# Reading an antibody interface with TFB5, mutation by mutation

Target sequence: MVKAVPGVLVKCDPSIKALILNLDKEFGNQYVIEDLGDEEHLLVKNDRIQELKRRVQEEISKRIETKLDEDE

Starting antibody Fv: VH: QVQLVQSGAEVKKPGSSVKVSCKASGGSSSKLQISWVRQAPGQGLEWMGGILRYSGRTNYAQKFQGRVTITADESSAYMELSSLRSEDTAVYYCATYVVSIFGDPETYWGQGTLVTVSS VL: DIQMTQSPSTLSASVGDRVTITCRASQNIDNNLAWYQQKPGKAPNLLIYKASTLHTGVPSRFSGSGSGTEFTLTISSLQPDDLATYYCQQYYDDLTFGQGTKVEVK

Co-folded model of the target and the binder:
Amino acid sequence: MVKAVPGVLVKCDPSIKALILNLDKEFGNQYVIEDLGDEEHLLVKNDRIQELKRRVQEEISKRIETKLDEDE
Amino acid sequence: QVQLVQSGAEVKKPGSSVKVSCKASGGSSSKLQISWVRQAPGQGLEWMGGILRYSGRTNYAQKFQGRVTITADESSAYMELSSLRSEDTAVYYCATYVVSIFGDPETYWGQGTLVTVSS
Amino acid sequence: DIQMTQSPSTLSASVGDRVTITCRASQNIDNNLAWYQQKPGKAPNLLIYKASTLHTGVPSRFSGSGSGTEFTLTISSLQPDDLATYYCQQYYDDLTFGQGTKVEVK
């Protein structure tokens, strides 16, 4: 795929972007090359995009499970 | 819908420069990065470089380092190639792509701009 | 620099034939490989990304396989609309295209 710079330009919802930025800090800044300063885009390391995708799914699932337990 | 519309064909003399424009419309992601690829007649595709617009970050293929300058404004990207030679005769394309974190990539190409370098 | 070598450079085939194009990377690129189709006078179209994932709207007769250094594009039954030049392209580190494979009618 024809990219302009090293990394992958990723589009995501603002809540997902915030989650990614928090995961990045938690895991030693290994995912994000650049926050573009908008609400919907990040430049992500090419060799980390699949791992990041997995961790985002895991965190979403975990937060859903915690919320259900608290409502019970 | 994203559209990339390029400036028209040019005829240039050796030693001169050319500046090709690429106007992006129809989507927020298409404005964020633009890449440039050329194709000489009967030849393959060759990546030249690109720009990430809001940061101004550029990346150039080593072959073109020193001769190519890529810039952008709010609607368009520009590729300037200097010290032209006959081997620079090619169709020049702008292109973009973005990946949704959970979806398919979106990829778009301009229509191409023929630059002819002849004495 | 990661070099991409395609073979063959030109391929003659009949409508209905199974067509196979190969692409070799000079180093491991994992699955960071795309395939493009280009018809004369037009920009390339993305066919396959991540070595084997079919891009939206591409006919199912196209398939991709491979990882690491060896990759294959297959057209299971060649159609007239498939007569074009095909390029592989790595996006592991920088961007490099193969030299292309022109598919012609036999």
């Amino acid at each position: 795929m024809v990219k302009a710079v090293p990394g992958v330009l990723v589009k995501c919802d603002p809540s997902i972007k915030a989650l990614i930025l928090n995961l990045d800090k938690e895991f030693g800044n290994q995912y994000v090359i650049e926050d573009l300063g908008d609400e919907e885009h990040l430049l992500v390391k090419n060799d980390r995009i699949q791992e990041l995708k997995r961790r985002v799914q895991e965190e979403i699932s975990k937060r859903i499970e915690t919320k259900l337990d608290e409502d019970e | 819908q994203v559209q990339l519309v390029q400036s028209g064909a040019e005829v240039k003399k050796p030693g001169s420069s050319v500046k090709v424009s690429c106007k992006a419309s129809g989507g927020s992601s298409s404005k964020l990065q633009i890449s440039w690829v050329r194709q000489a007649p009967g030849q393959g595709l060759e990546w030249m470089g690109g720009i990430l617009r809001y940061s101004g970050r550029t990346n150039y293929a080593q072959k073109f380092q020193g001769r190519v300058t890529i810039t952008a404004d709010e609607s368009s990207a520009y590729m300037e190639l200097s010290s032209l030679r006959s081997e620079d005769t090619a169709v020049y394309y702008c292109a973009t792509y973005v990946v949704s974190i959970f979806g398919d990539p979106e990829t778009y190409w301009g229509q191409g701009t023929l630059v002819t370098v002849s004495s | 620099d990661i070099q991409m070598t395609q073979s063959p450079s030109t391929l003659s085939a009949s409508v209905g034939d199974r067509v196979t194009i190969t692409c070799r990377a000079s180093q491991n690129i994992d699955n960071n490989l795309a395939w493009y189709q280009q018809k004369p006078g037009k920009a390339p179209n993305l066919l396959i990304y991540k070595a084997s994932t079919l891009h939206t709207g591409v006919p199912s007769r196209f398939s991709g396989s491979g990882s690491g250094t060896e990759f294959t594009l297959t057209i299971s039954s060649l159609q007239p609309d498939d007569l074009a030049t095909y390029y592989c392209q790595q996006y592991y580190d920088d961007l490099t295209f193969g030299q292309g494979t022109k598919v012609e009618v036999k």

The target is TFB5, a subunit of the general transcription and DNA repair factor IIH, from Didymosphaeriaceae. Its N-terminal residues, M1 to P6, meet both antibody chains. Heavy-chain CDR-H3 pairs with the target strand V8 to K11 and reaches the helix bearing V56, Q57 and I60, while CDR-H1 and CDR-H2 contact target H41, E34 and L36.

All structures and binding outcomes here are computed predictions, not measurements. Residues are numbered sequentially along each chain. Each trial is compared with the reference, the best design so far.

## Trial 1

What does heavy-chain Y97→R + I101→V do?

Prediction: The design ranks worse. In the reference, Y97 lies against target M1, V2 and K3, while I101 touches target V10 and C12 and forms a backbone hydrogen bond with K11. Trading an aromatic ring for a charge and shortening the isoleucine could each cost nonpolar contact, but the mutant has no reliable pose to inspect.

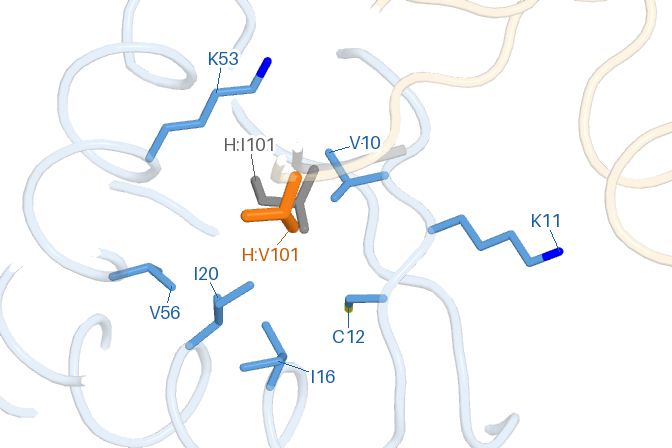
Heavy-chain I101→V near target V10, K11 and C12, with the old side chain gray, the new one orange and target residues blue. Dashes in these pictures mark polar contacts in a single prediction; the text counts only contacts that most of the models share.

## Trial 2

How does heavy-chain A95→T + light-chain Y91→G fare?

Prediction: The ranking is essentially unchanged. A95 rests on target V2, and Y91 covers target M1 and K3; neither replacement keeps a lasting contact. The pose shifts, and heavy-chain E106 gains a salt bridge to target K11, which may offset the losses.

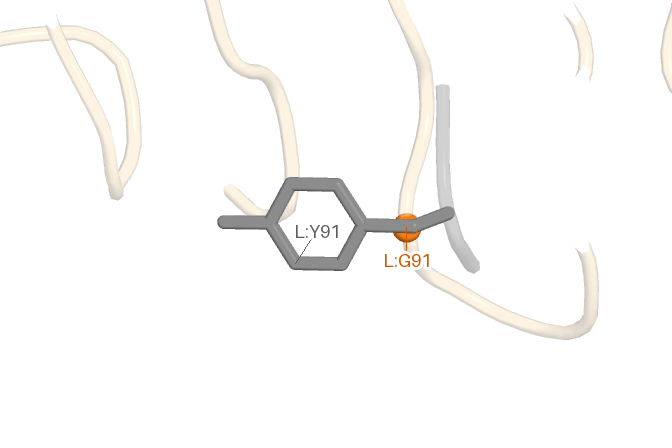
Light-chain Y91→G, with the old binder overlaid on the new pose and no target residue near enough to draw.

## Trial 3

What follows from heavy-chain V99→G + light-chain Y91→S?

Prediction: This pair ranks about level with the reference. Glycine gives up the valine's contact with target V8 but keeps the backbone hydrogen bonds to target L9 and K11, which need no side chain. S91 loses the tyrosine's hold on target M1 and K3. The preserved strand pairing may explain the tolerance.

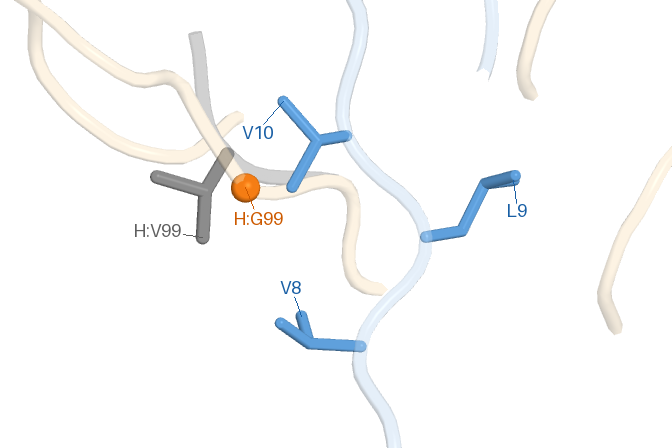
Heavy-chain V99→G beside target V8, L9 and V10.

## Trial 4

What about heavy-chain S29→T + light-chain A34→V?

Prediction: The result is a poorer predicted binder. In the reference, S29 hydrogen-bonds to target H41, and A34 grazes target M1. Both replacements add branching near the backbone and might crowd their surroundings, though the modelled pose is too uncertain to tell.

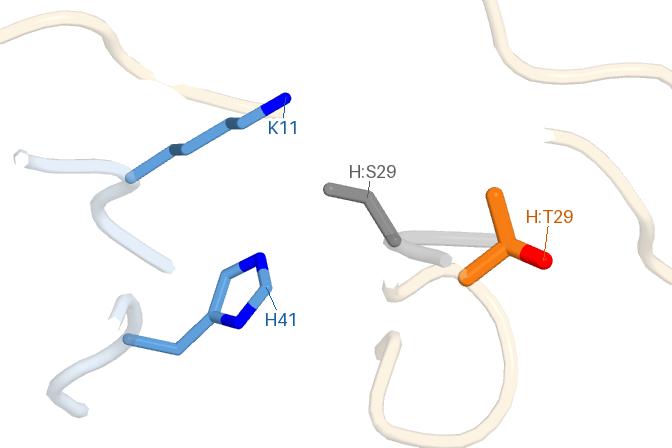
Heavy-chain S29→T with target K11 and H41.

## Trial 5

How does heavy-chain V99→E compare?

Prediction: It is predicted to bind far more tightly and becomes the reference. Glutamate keeps the valine's contact with target V8 and the strand pairing with L9 and K11. Its longer side chain also lies against target V10 and K53, forming a salt bridge with that lysine.

Next door, the backbone of heavy-chain S100 gains a hydrogen bond to target K53, although heavy-chain I101 loses its bond to target K11. Since glycine here made little difference in trial 3, the gain probably comes from reaching the helix with a complementary charge.

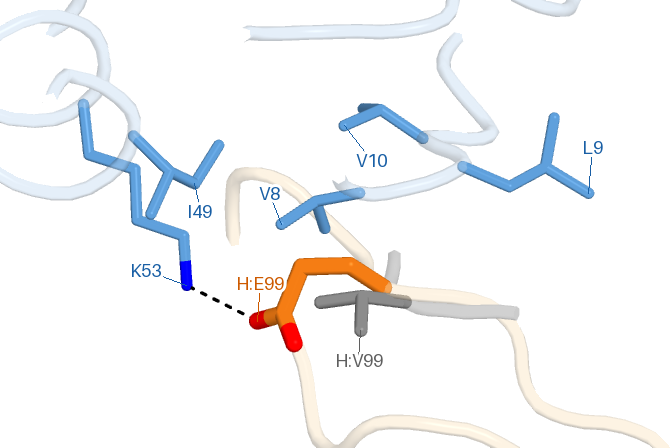
Heavy-chain V99→E among target V8, V10, I49 and K53.

## Trial 6

What is the effect of heavy-chain T96→S + light-chain D93→E?

Prediction: The pair ranks worse. Serine brushes target V2 much as threonine does, and E93 loses the aspartate's faint contact with target K3. These small differences do not explain the drop.

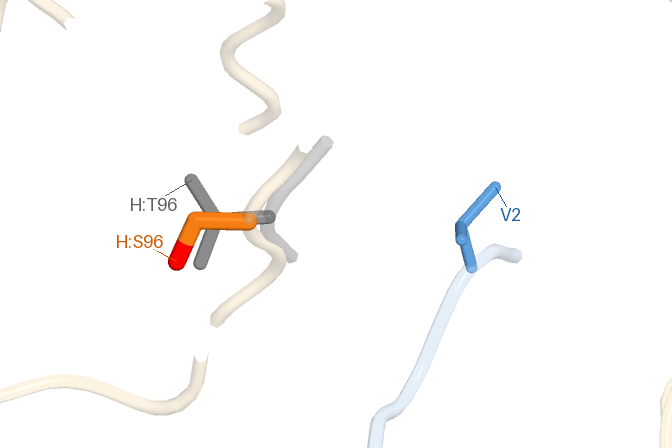
Heavy-chain T96→S beside target V2.

## Trial 7

Where does heavy-chain Q33→A + G50→V land?

Prediction: It ranks far worse. In the reference, Q33 hydrogen-bonds to the backbone of target A4 and rests against A4 and L9, with G50 also near A4. Alanine cannot make that side-chain bond, and valine may crowd the spot. No dependable pose emerges, and the two effects cannot be separated.

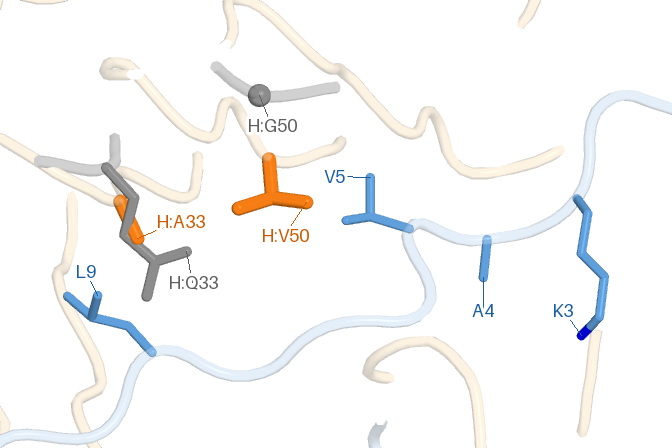
Heavy-chain Q33→A + G50→V around target K3, A4, V5 and L9.

## Trial 8

What happens with heavy-chain K31→R?

Prediction: The ranking holds about steady. Neither side chain at this CDR-H1 position makes a lasting target contact, and the positive charge is conserved, so the interface probably changes little.

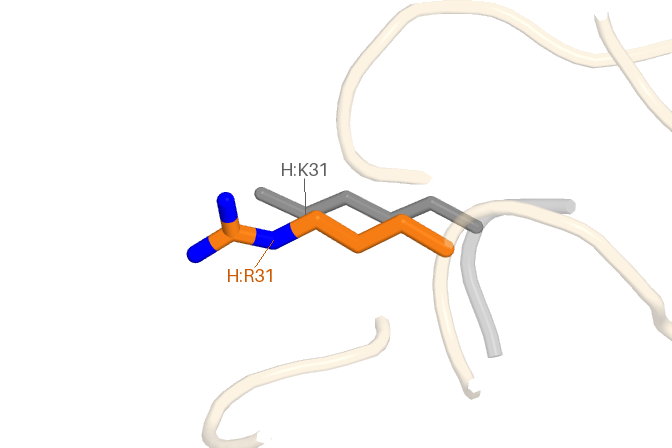
Heavy-chain K31→R, with no target residue within drawing range.

## Trial 9

How does heavy-chain S28→V + light-chain Y91→W perform?

Prediction: Much weaker binding is expected. S28 sits lightly against target K11, E40 and H41, while Y91 contacts target M1 and bonds to K3 through its backbone. Neither replacement stays engaged, and the shifted pose separates heavy-chain Q33 from target A4. Smaller residues at light-chain 91 were tolerated earlier, so tryptophan may be too bulky, but the valine could also be responsible.

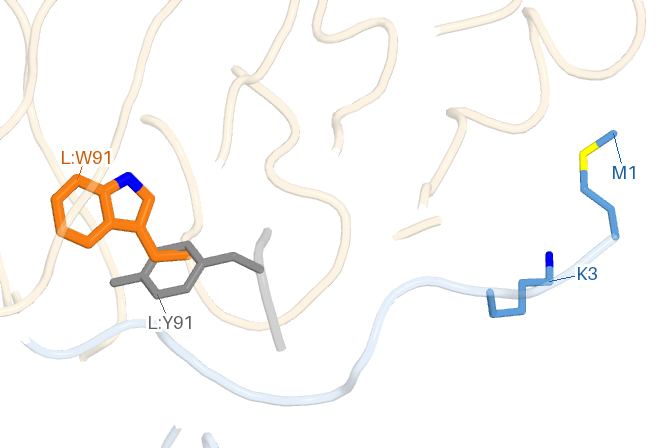
Light-chain Y91→W with target M1 and K3.

## Trial 10

What comes of heavy-chain L32→G?

Prediction: This is a far poorer predicted binder. Leucine rests on target H41, whereas glycine only skims target L9 and L43. The pose moves, and despite new hydrogen bonds to target D38 and E34, heavy-chain Q33 loses target A4 and L9. The leucine likely helps seat CDR-H1 as a whole.

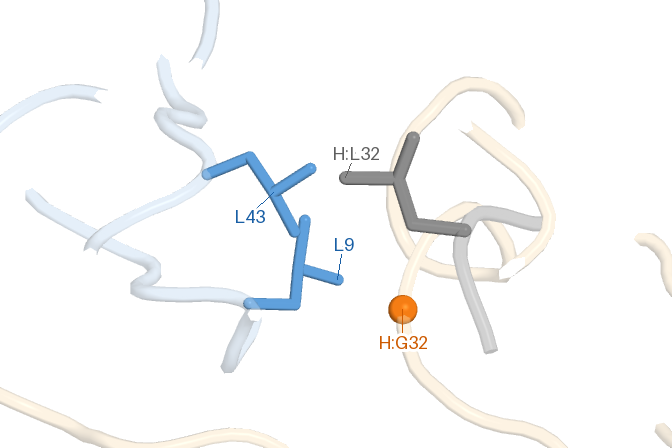
Heavy-chain L32→G near target L9 and L43, with the old binder superimposed on the new pose.

## Trial 11

And heavy-chain S28→G?

Prediction: It ranks far below the reference. The serine's own contacts with target K11, E40 and H41 are slight, yet with glycine, heavy-chain S29 and L32 both lose target H41, and Q33 no longer rests on target A4. Serine may support the loop's shape in a way that flexible glycine, and perhaps the branched valine of trial 9, cannot.

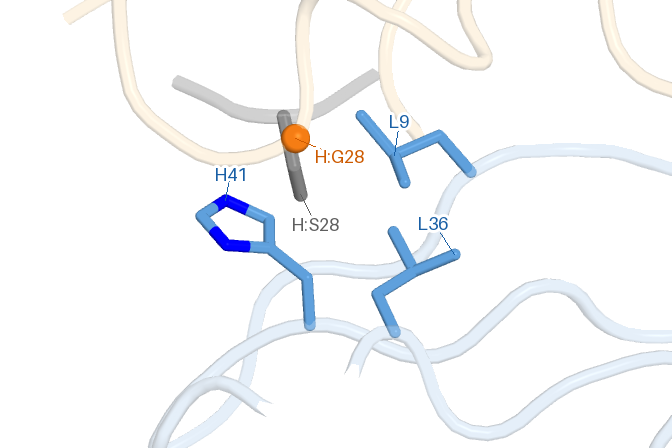
Heavy-chain S28→G with target L9, L36 and H41, the old binder overlaid on the new pose.

## Trial 12

What does heavy-chain I101→P + light-chain Y49→F bring?

Prediction: The design is predicted to bind more weakly. I101 now nestles among target V10, I20 and V56; proline touches V10 and C12 but misses the two helix residues. F49 keeps the tyrosine's contact with target M1, although light-chain Y36 loses its hydrogen bond to the M1 backbone. Proline's short reach is a plausible cause, but it is not isolated.

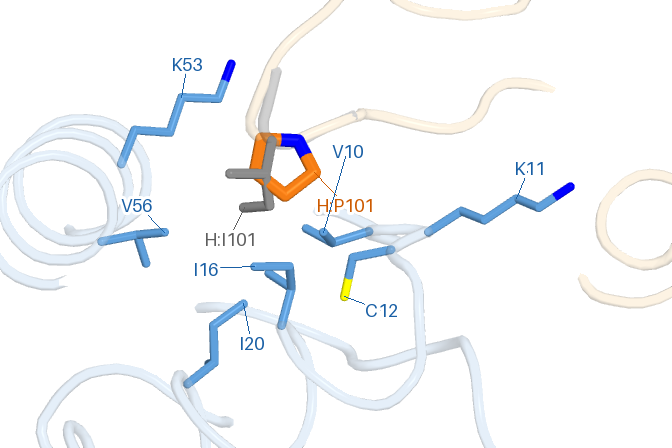
Heavy-chain I101→P among target V10, C12, I20 and V56.

## Trial 13

How does heavy-chain S29→N rank?

Prediction: It ranks worse. Serine's hydrogen bond to target H41 disappears, and asparagine finds no lasting partner. Together with the threonine in trial 4, this suggests that the position needs serine's particular size and geometry as well as a polar group.

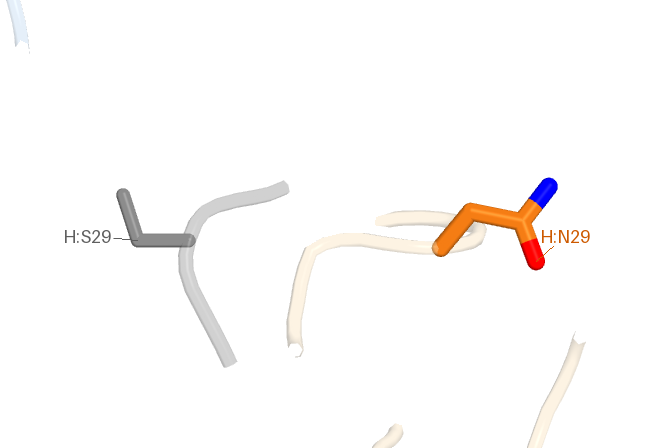
Heavy-chain S29→N, with the old binder placed on the new pose and no target residue close enough to show.

## Trial 14

What results from heavy-chain I101→L?

Prediction: Leucine makes a poorer predicted binder. It keeps target V10 and V56 but exchanges I20 for K53. Meanwhile, heavy-chain E99 no longer lies against target K53, and S100 loses its backbone bond to it. The two isomers are the same size, so shape probably matters, consistent with the valine and proline designs also falling behind.

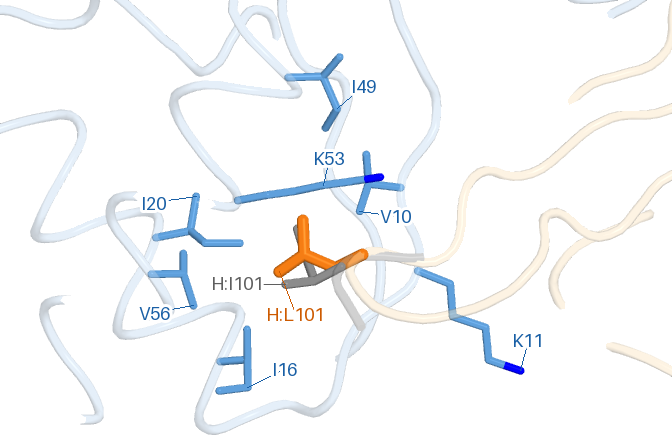
Heavy-chain I101→L among target V10, I20, K53 and V56.

## Trial 15

How does heavy-chain N59→R + light-chain Y49→F turn out?

Prediction: The pair ranks far worse. N59 fits against target V5 and P6, while arginine only grazes A4 and P6. F49 loses target M1, and CDR-H1 contacts with target H41 and A4 fall away. Since F49 kept its contact in trial 12, the long, charged arginine may be displacing the target, though neither mutation is tested alone.

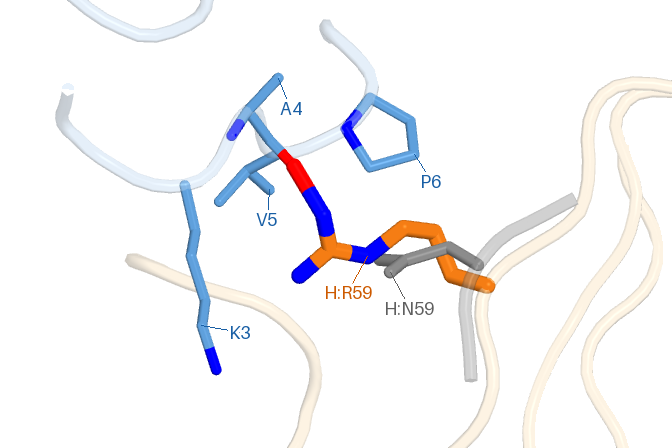
Heavy-chain N59→R beside target A4, V5 and P6.

## Trial 16

What does heavy-chain I51→E do?

Prediction: Binding is expected to weaken. Isoleucine has only a glancing contact with target A4, glutamate has no lasting one, and the binder adopts a different pose. This position usually faces into the antibody domain, so a charge may disturb the support for CDR-H2.

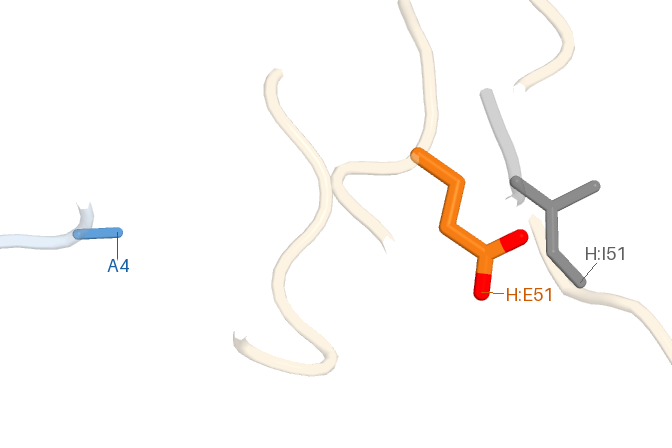
Heavy-chain I51→E near target A4.

## Trial 17

What follows from heavy-chain S100→R + T107→E?

Prediction: The design is a far better predicted binder and becomes the reference. T107 has no lasting target contact, whereas E107 lies against target V2 and hydrogen-bonds to its backbone. R100 keeps the serine's backbone bond to target K53 but brings a positive charge near target K11, normally a liability.

Heavy-chain I101 also gains a backbone bond to target Q57, while F102 loses target V56. The added grip on the N-terminus is a plausible explanation, but neither mutation can take the credit alone.

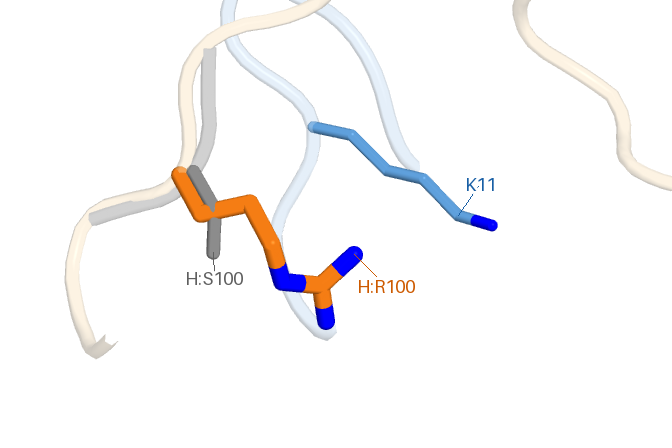
Heavy-chain S100→R next to target K11.

## The resulting design

The best design overall carries heavy-chain V99→E + S100→R + T107→E. It ranks far better than the start, and its interface is modelled with confidence.

Final sequence: VH: QVQLVQSGAEVKKPGSSVKVSCKASGGSSSKLQISWVRQAPGQGLEWMGGILRYSGRTNYAQKFQGRVTITADESSAYMELSSLRSEDTAVYYCATYVERIFGDPEEYWGQGTLVTVSS VL: DIQMTQSPSTLSASVGDRVTITCRASQNIDNNLAWYQQKPGKAPNLLIYKASTLHTGVPSRFSGSGSGTEFTLTISSLQPDDLATYYCQQYYDDLTFGQGTKVEVK

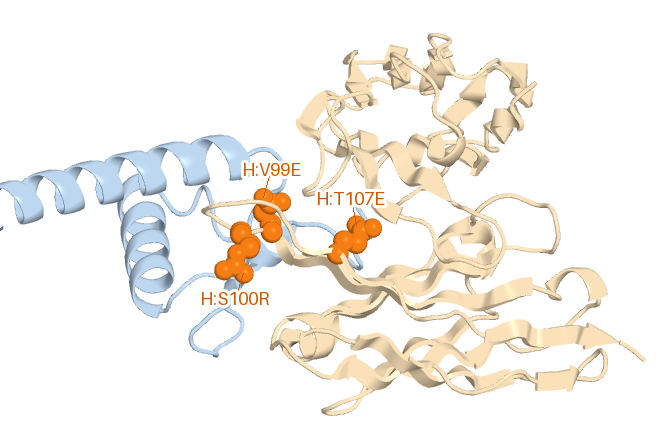
The whole final complex, with the target pale blue, the binder pale orange and side chains that differ from the start as orange spheres.

## What this target wants

The predictions favor a CDR-H3 that pairs with the target strand at L9 and K11 and also reaches the neighboring helix. The clearest single gain is glutamate at heavy-chain 99, opposite target K53. Isoleucine at heavy-chain 101 suits the nonpolar patch of target V10, I20 and V56, with F102 resting on target Q57 and I60. Heavy-chain R100 and E107 are favored as a pair.

Around the target's N-terminus, the preferred model combines nonpolar cover from heavy-chain Y97 and W109 and light-chain Y49 with polar side chains that bond to the target backbone: heavy-chain Q33, S35 and E107, and light-chain Y36 and Q89. Near target E40 and H41, the predictions favor small serines at heavy-chain 28 and 29 and leucine at 32.

They disfavor glycine at heavy-chain 28 or 32, asparagine at 29, glutamate at 51 and leucine at 101. Extra bulk at heavy-chain 50 or 59 or light-chain 91 also looks risky, although that evidence comes only from paired mutations.